Substitutions in a minibinder against a Bacteroidota lipocalin-like protein

The target was a lipocalin-like protein from Bacteroidota.

Target sequence: MNRIYLISLIILLNISCNGFGPVDMSIETENFKISQDELLGKWKMDSFSYKYLSSFKNDSIIIEFKNDSTFILNTSSKLFDNKIDNTTVKGTWKIESFKREKSIILNFKDNISKELQIYKNDKDFQLWHFLSDPDSGERIRFLR

Starting binder sequence: LTEREFTDDEEDRVDRALARLRRYLRNQNYDIISYRILVDEEDDAFLLIVKARYRSADDDDDDDDNVYIFYFYSRRNGRFQLLGPEPA

The two are predicted to dock like this:
Amino acid sequence: MNRIYLISLIILLNISCNGFGPVDMSIETENFKISQDELLGKWKMDSFSYKYLSSFKNDSIIIEFKNDSTFILNTSSKLFDNKIDNTTVKGTWKIESFKREKSIILNFKDNISKELQIYKNDKDFQLWHFLSDPDSGERIRFLR
Amino acid sequence: LTEREFTDDEEDRVDRALARLRRYLRNQNYDIISYRILVDEEDDAFLLIVKARYRSADDDDDDDDNVYIFYFYSRRNGRFQLLGPEPA
């Protein structure tokens, strides 16, 4: 009984969330191996990302992954909410695999966690954070 | 709506839906506790019923007040619907 109600509710709410989100056909989401060593170092947010971060100017936003499982970000976790916070923060990171997808999990203070999905583009990796709605395709990207 | 074993194709579709949903929930500060997957045979779709805990800054000892339910309806054509958070 409640299951019929739930399905009816979902149908009646009529979805604005469509499709798979953005897919670049040259980018692999699975069937690759990755180690922590391959991710070490500095990654810079690319120019595409500023399309979705209207509060930010062309300042360099950099995350650095270290071999002691810490990271340094030259802004705060409010970056992922499009909010400026002129600081440099530290946190911990780890690689997580789930259902054939691979991600970097960023742990900040105050139990805040953000995910960077790892994509492979032929010879290089890209790190994507999807903003807000999973269908929107809005994202920021870290490249090196 | 039924719970049943999945074909190989259905397993792949379910895995992709779960990965997408898990990623979204983590970024919204929710950790999945458990989930059920039901098949809608008529529409060839899946309903994912997900119980998740919200990660608050205060790390409140009353964890039961931070538990919520999400409903994620995933269709064969890749369209989906998300409802939640709802109180557990």
């Amino acid at each position: 009984m409640n299951r019929i109600y739930l399905i009816s509710l979902i149908i009646l709410l009529n979805i604005s969330c469509n499709g798979f989100g953005p897919v670049d056909m040259s980018i692999e989401t699975e069937n690759f191996k990755i180690s922590q060593d391959e991710l070490l170092g500095k990654w810079k947010m690319d120019s595409f990302s500023y399309k979705y971060l209207s509060s930010f100017k062309n300042d360099s936003i950099i995350i650095e992954f270290k071999n002691d499982s810490t990271f340094i970000l030259n802004t705060s976790s409010k970056l992922f909410d499009n909010k400026i916070d002129n600081t440099t923060v530290k946190g911990t990171w780890k690689i997580e695999s789930f259902k054939r997808e691979k991600s970097i999990i960023l742990n900040f203070k105050d139990n805040i966690s953000k995910e960077l999905q790892i994509y492979k583009n032929d010879k290089d990796f890209q790190l994507w954070h999807f903003l807000s709605d999973p269908d929107s395709g809005e994202r920021i990207r870290f490249l090196r | 709506l039924t719970e049943r074993e999945f074909t190989d194709d259905e397993e792949d579709r379910v895995d992709r839906a779960l990965a997408r949903l898990r990623r979204y929930l983590r970024n919204q500060n929710y950790d999945i506790i458990s989930y059920r997957i039901l098949v809608d045979e008529e529409d060839d779709a899946f309903l994912l019923i997900v119980k998740a805990r919200y990660r608050s800054a205060d790390d409140d000892d009353d964890d039961d007040d931070n538990v919520y339910i999400f409903y994620f309806y995933s269709r064969r054509n890749g369209r989906f619907q998300l409802l939640g958070p709802e109180p557990a």

All structures and binding outcomes described here were predicted by computation rather than measured.

The first design, D12R/A57P, was computed to be neutral relative to the starting binder. In helix 1, Asp12 had formed a salt bridge with target Arg100. Arginine paired with target Glu30 instead but lay near the like-charged Arg100, so attraction and repulsion may have offset each other. Loop residue Pro57 only grazed target Asp110, against which alanine had rested. The starting binder remained the template, meaning the best design so far and the basis for the next.

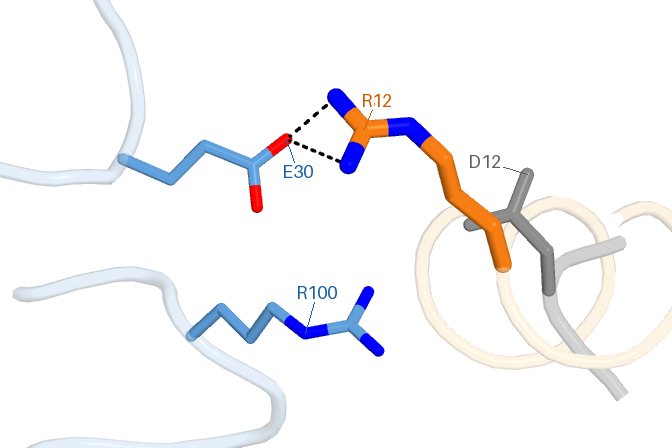
D12R near target Glu30 and Arg100, with the old side chain in gray, the new one in orange and target residues in blue. The close-ups each come from a single predicted structure, whose polar contacts are dashed; only those that persist from model to model count as bonds in the text.

R22A/Q28N was strongly disfavored by the calculation, which found no reliable binding mode. In helix 1, Arg22 had paired with target Glu96 and lain against target Phe98, whereas Gln28 had only brushed target Ser132. Losing the arginine's charge and reach seemed the likelier cause, although it was not tested alone.

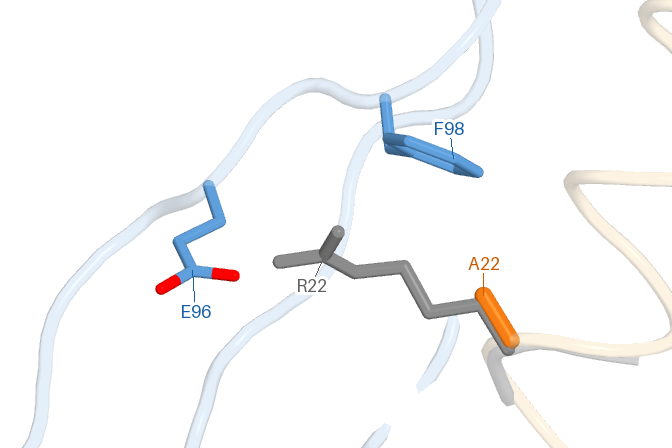
R22A beside target Glu96 and Phe98.

The predicted effect of R23V/Y24F/F80W was strongly negative, and the binder could not be placed with confidence. Helix residue Arg23 had formed a salt bridge with target Glu101 and a hydrogen bond to target Gln117, neither possible for a valine side chain. The other substitutions removed the hydroxyl of Tyr24, beside target Ser132 and Pro134, and enlarged Phe80 of strand 4, beside target Pro134 and Asp135. Their contributions could not be separated.

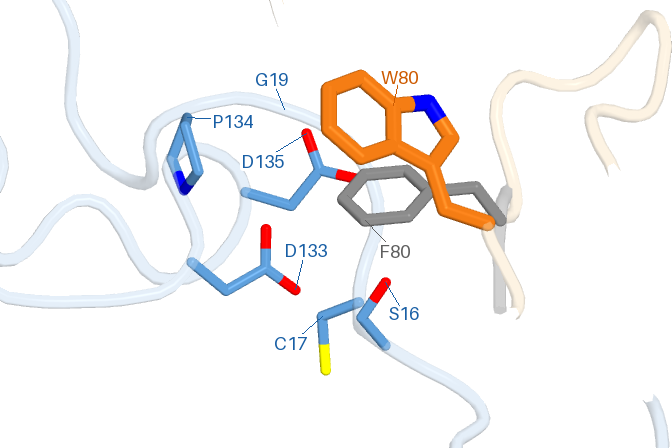
F80W among target Ser16, Cys17, Gly19 and Asp133 to Asp135.

L18F/A19E/Q81R was computed to be unfavorable. In helix 1, Phe18 kept leucine's contact with target Phe98. Glu19 reached more of the target than alanine had, including the Arg100 backbone, but brought a negative charge close to target Glu101, a plausible penalty. Binder position 81 made no steady contact before or after.

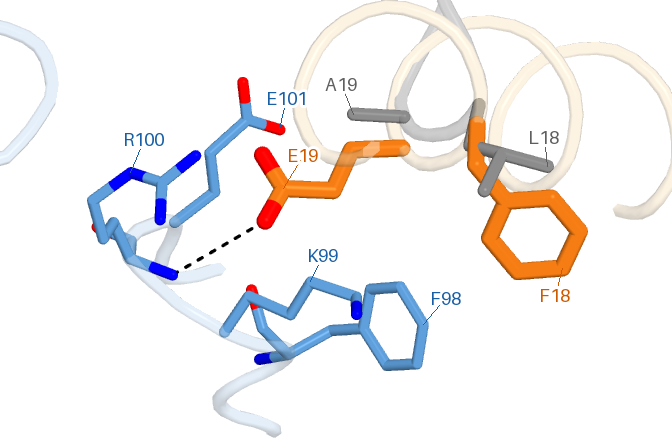
A19E and L18F facing target Phe98, Lys99, Arg100 and Glu101.

R75Y/Q81T left the prediction about the same and was not retained. Neither original residue had consistently touched the target. Tyr75 in strand 3 now hydrogen-bonded to the backbone of target Ile11 and Asn14, and Thr81 in strand 4 met target Ile10 and Asn14, while binder Arg23 stopped packing against target Gln117. Wider contact with the target's N-terminal segment thus brought no net gain.

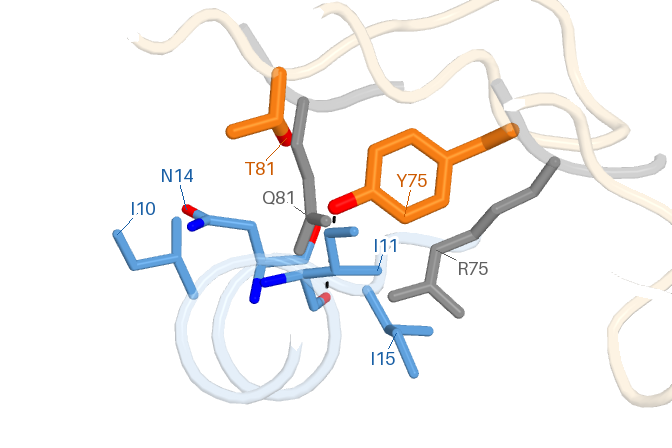
R75Y and Q81T with target Ile10, Ile11, Asn14 and Ile15.

N29Q/A57P was favored by the calculation and became the template. Loop residue Asn29 had scarcely reached target residues 111 to 113. Glutamine, one methylene longer, lay against target Ile112 and hydrogen-bonded to the backbone of target Ser113. Pro57 again only skimmed target Asp110, so glutamine's reach was the more plausible explanation, though no design isolated it.

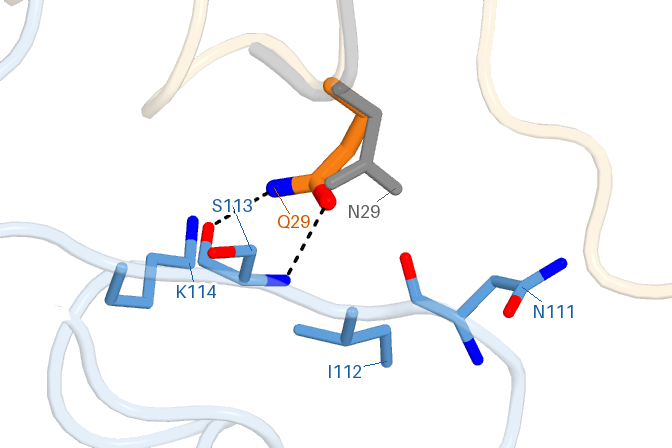
N29Q near target Asn111 to Lys114, with the old binder superimposed on the new pose.

For D44L/N77Q, the predicted effect was negative. Neither binder position, in strand 2 and a loop respectively, held a steady target contact in either form. The binder shifted, and its Arg22 gained a salt bridge with target Glu115, but the contacts did not explain the decline.

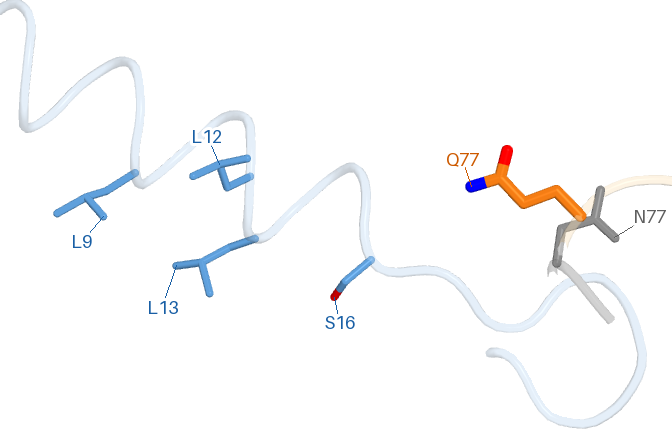
N77Q with target Leu9, Leu12, Leu13 and Ser16.

The calculation disfavored R26M/P57E. In helix 1, methionine preserved the packing of Arg26 against target Ile105 and Glu115 but gave up its salt bridges to target Glu96 and Glu115. Glu57 placed a carboxylate near target Asp110, and the binder shifted, losing the hydrogen bond from its Arg55 to the target Asn111 backbone. Both substitutions probably suited this acidic surface poorly.

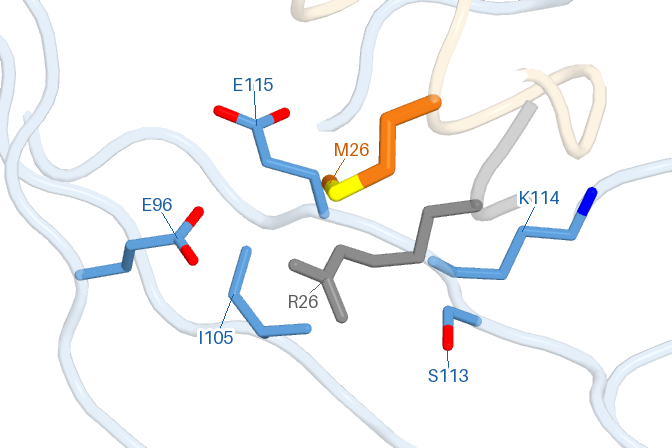
R26M beside target Glu96, Ile105 and Ser113 to Glu115.

A19V/S56T was computed to be favorable and was carried forward. Where Ala19 had touched only target Glu101, valine also met target Phe98 and Lys99, suggesting that it filled space without the charge of the earlier glutamate. Thr56 in strand 2 kept serine's backbone hydrogen bond to target Asn111. Elsewhere, binder Tyr71 and Leu83 gained contact with target Ile10, and Arg23 lost its salt bridge to target Glu101.

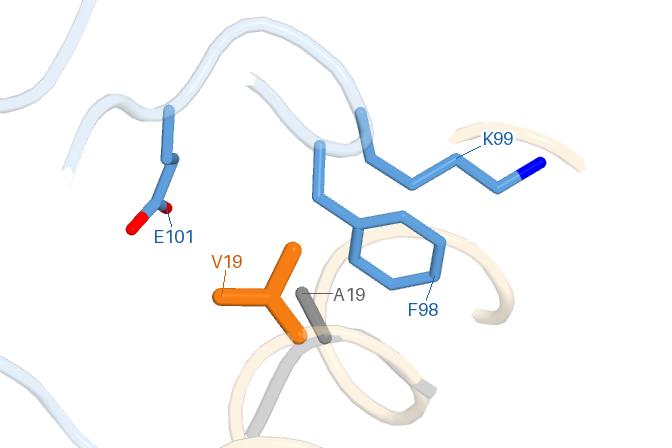
A19V with target Phe98, Lys99 and Glu101, the old binder overlaid on the new pose.

R79I/F80V/L82V, all in strand 4, had a strongly negative predicted effect. Ile79 lacked arginine's hydrogen bond to target Ser16. Val80 left target Gly19 and Pro134, where phenylalanine had rested, and joined Val82 against target Phe20. Binder Asn27 also lost its hydrogen bonds to target Lys114 and Glu115, suggesting that the disturbance extended to the helix.

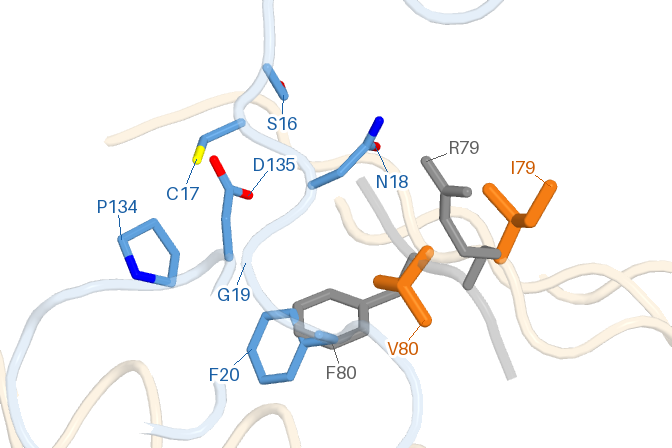
F80V and R79I with target Ser16 to Phe20, Pro134 and Asp135.

R20Y/R26P/Q81R was computed to be highly unfavorable and gave no dependable pose. In the template, Arg20 had rested on target Phe20, Arg26 had bridged target Glu96 and Glu115, and Gln81 had hydrogen-bonded to target Asn14. Proline could not form those salt bridges and probably distorted helix 1, although the other substitutions may have contributed.

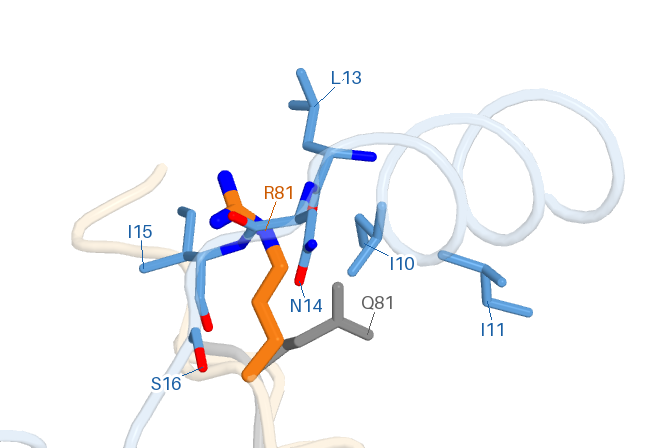
Q81R near target Ile10, Ile11 and Leu13 to Ser16, with the variant superimposed on the template's pose.

The calculation strongly disfavored N27S/L83F. Asn27, late in helix 1, had made backbone-mediated hydrogen bonds with target Lys114 and Glu115 and touched target His129. Serine, perhaps too short, held no steady contact. In strand 4, Phe83 only grazed target Ile10, where leucine had packed. The binder also moved, separating its Tyr24 from target Pro134.

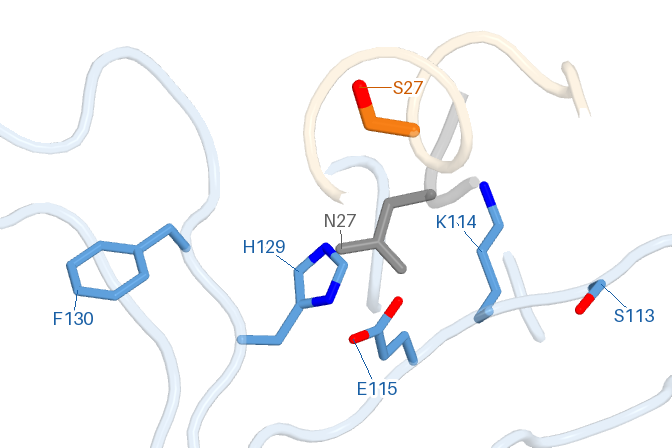
N27S with target Ser113 to Glu115, His129 and Phe130.

The predicted effect of T2V/L18E/F80V was positive, and this design became the template. Glu18 retained leucine's contact with target Phe98 and added a salt bridge to target Lys99, apparently suiting a site with both aromatic and basic neighbors. Val80 exchanged phenylalanine's packing on target Gly19 and Pro134 for a backbone hydrogen bond to target Asp135, while binder position 2 stayed out of steady contact. No single substitution could be credited, but Val80 was evidently tolerated with binder Arg79 and Leu82 in place.

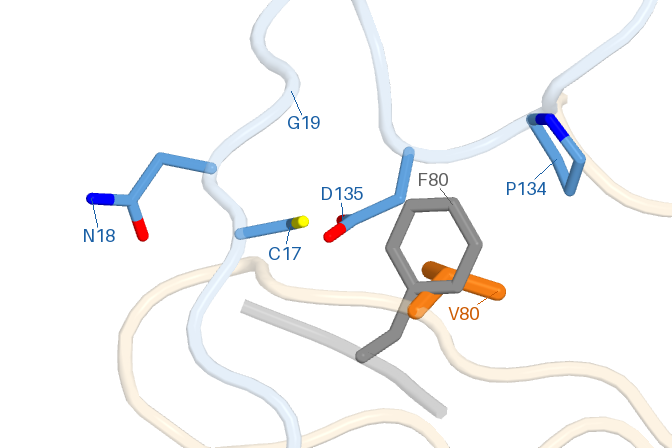
F80V among target Cys17 to Gly19, Pro134 and Asp135.

V80M/Q81R was neither favored nor disfavored, and the template stood. Met80 kept the hydrogen bond to target Asp135, as might be expected of a bond made by the main chain. Arg81 traded glutamine's hydrogen bond to the target Leu13 backbone for contact with target Asn14.

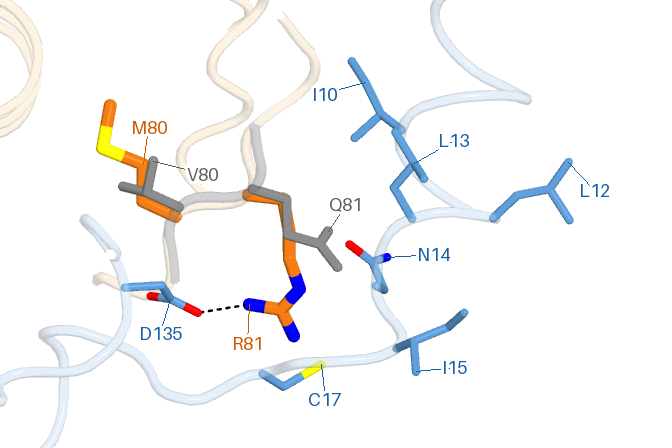
Q81R and V80M with target residues including Leu13, Asn14, Cys17 and Asp135.

D12R/Y30F/D43R had essentially no predicted effect and was not kept. Arg12 gave up aspartate's salt bridge with target Arg100, again suggesting that this pair was dispensable. Position 30 in strand 1 remained without a steady partner, and loop residue Arg43 gained contact with target Ile11 to no evident benefit.

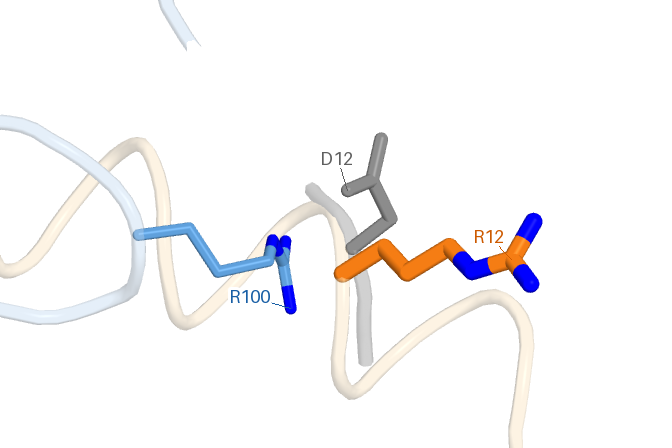
D12R beside target Arg100.

E18V/R20P was strongly disfavored, leaving the binder's placement uncertain. Valine could not reproduce the salt bridge from Glu18 to target Lys99, and proline replaced the arginine that had lain on target Phe20. Lacking a backbone amide hydrogen, proline may also have disrupted the middle of helix 1.

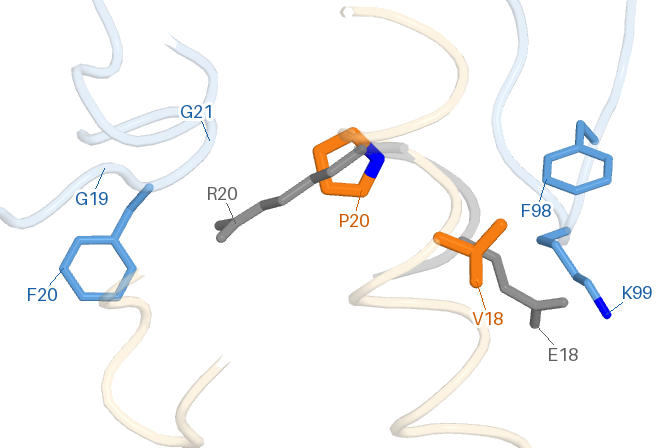
R20P and E18V near target Gly19 to Gly21, Phe98 and Lys99, with the variant overlaid on the template's pose.

For D12E/Y24N/E86W, the predicted effect was strongly negative, and no credible complex emerged. Glu12 conserved the charge facing target Arg100, and loop residue Glu86 had had no steady partner. Removing the Tyr24 ring from target Ser132 and Pro134 was therefore the likeliest cause, since aromatic rings pack well against proline, but it was not isolated.

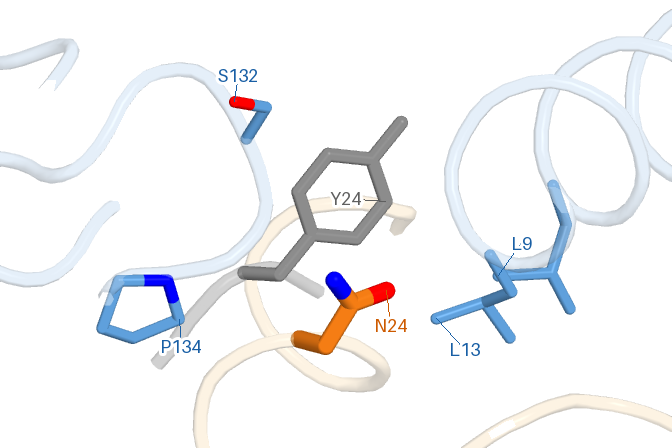
Y24N with target Leu9, Leu13, Ser132 and Pro134.

R20Q/R79Y was computed to be highly unfavorable. Gln20 lost arginine's contact with target Phe20 and only brushed target Pro134. Arg79 had formed a salt bridge with target Asp135, hydrogen-bonded to the target Ile15 backbone and touched target Cys17, whereas tyrosine lay along target Gly19 to Gly21. The pose changed, and binder Val80 lost its bond to target Asp135. The loss of either arginine could have been responsible.

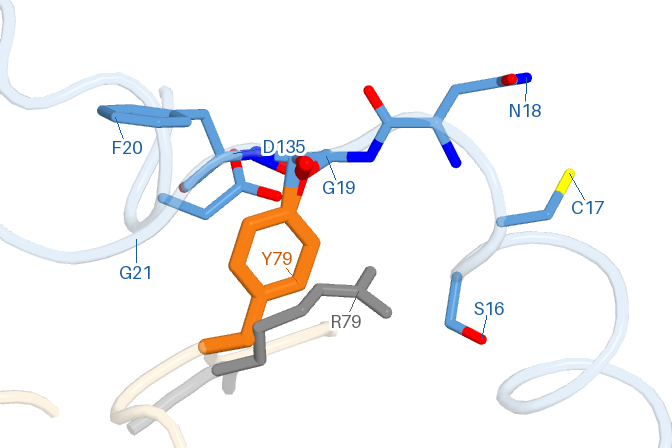
R79Y with target Ser16 to Gly21 and Asp135.

V19K/N27V/N77P was heavily disfavored by the calculation, with no trustworthy pose. Lys19 put a long, charged side chain where valine had fitted against target Phe98, Lys99 and Glu101. Val27 removed the side-chain amide beside target Glu115 and His129, and Pro77 may have constrained a binder loop. Any of these could have contributed.

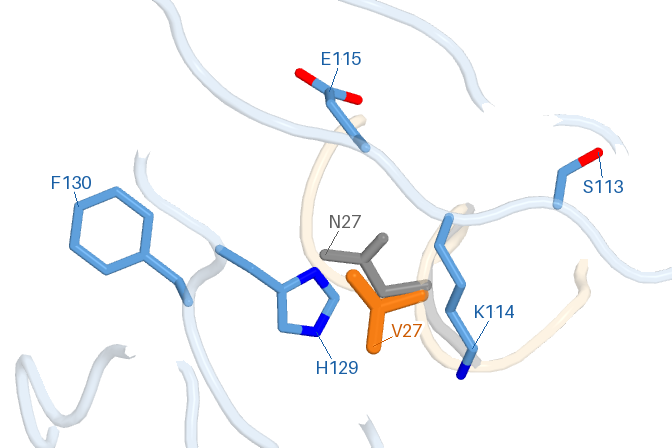
N27V near target Ser113 to Glu115, His129 and Phe130, with the variant superimposed on the template's pose.

The best design overall carried T2V/L18E/A19V/N29Q/S56T/A57P/F80V. It was strongly favored over the starting binder, and its interface was predicted with confidence.

Final binder sequence: LVEREFTDDEEDRVDRAEVRLRRYLRNQQYDIISYRILVDEEDDAFLLIVKARYRTPDDDDDDDDNVYIFYFYSRRNGRVQLLGPEPA

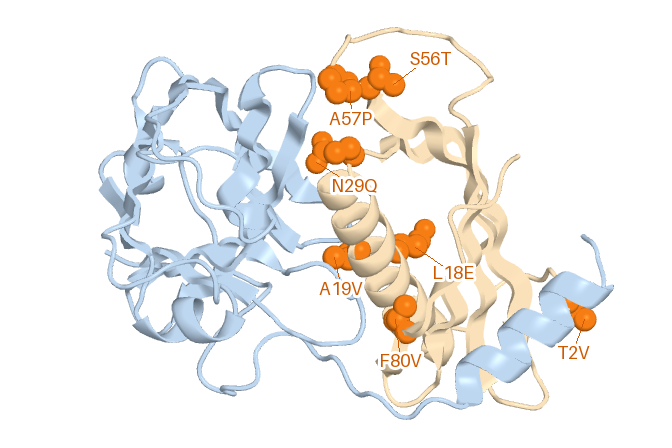
The final complex, with the target in pale blue, the binder in pale orange and side chains that differ from the start as orange spheres.

The predictions favored an interface carried mainly by binder helix 1, although each residue's role was inferred from combined substitutions. Arginines at positions 22, 23 and 26 suited the acidic surface around target Glu96 and Glu115. Acidic residues at 15 and 18 paired with target Lys99, and a compact nonpolar valine at 19 fitted beside target Phe98. The favored designs also kept Arg20 on target Phe20, an aromatic Tyr24 on target Pro134, and the amides Asn27 and Gln29 along the target strand from Ile112 to Glu115. In strand 4, they retained Arg79, which ultimately paired with target Asp135, while position 80 accepted valine or methionine and bonded through its backbone.

Disfavored designs put proline in helix 1, removed interface arginines, shortened binder residues 24 or 27, placed a charge at position 19, or set an acid beside target Asp110. Reversing the charge at binder position 12 or adding contacts around target Ile11 brought no predicted advantage.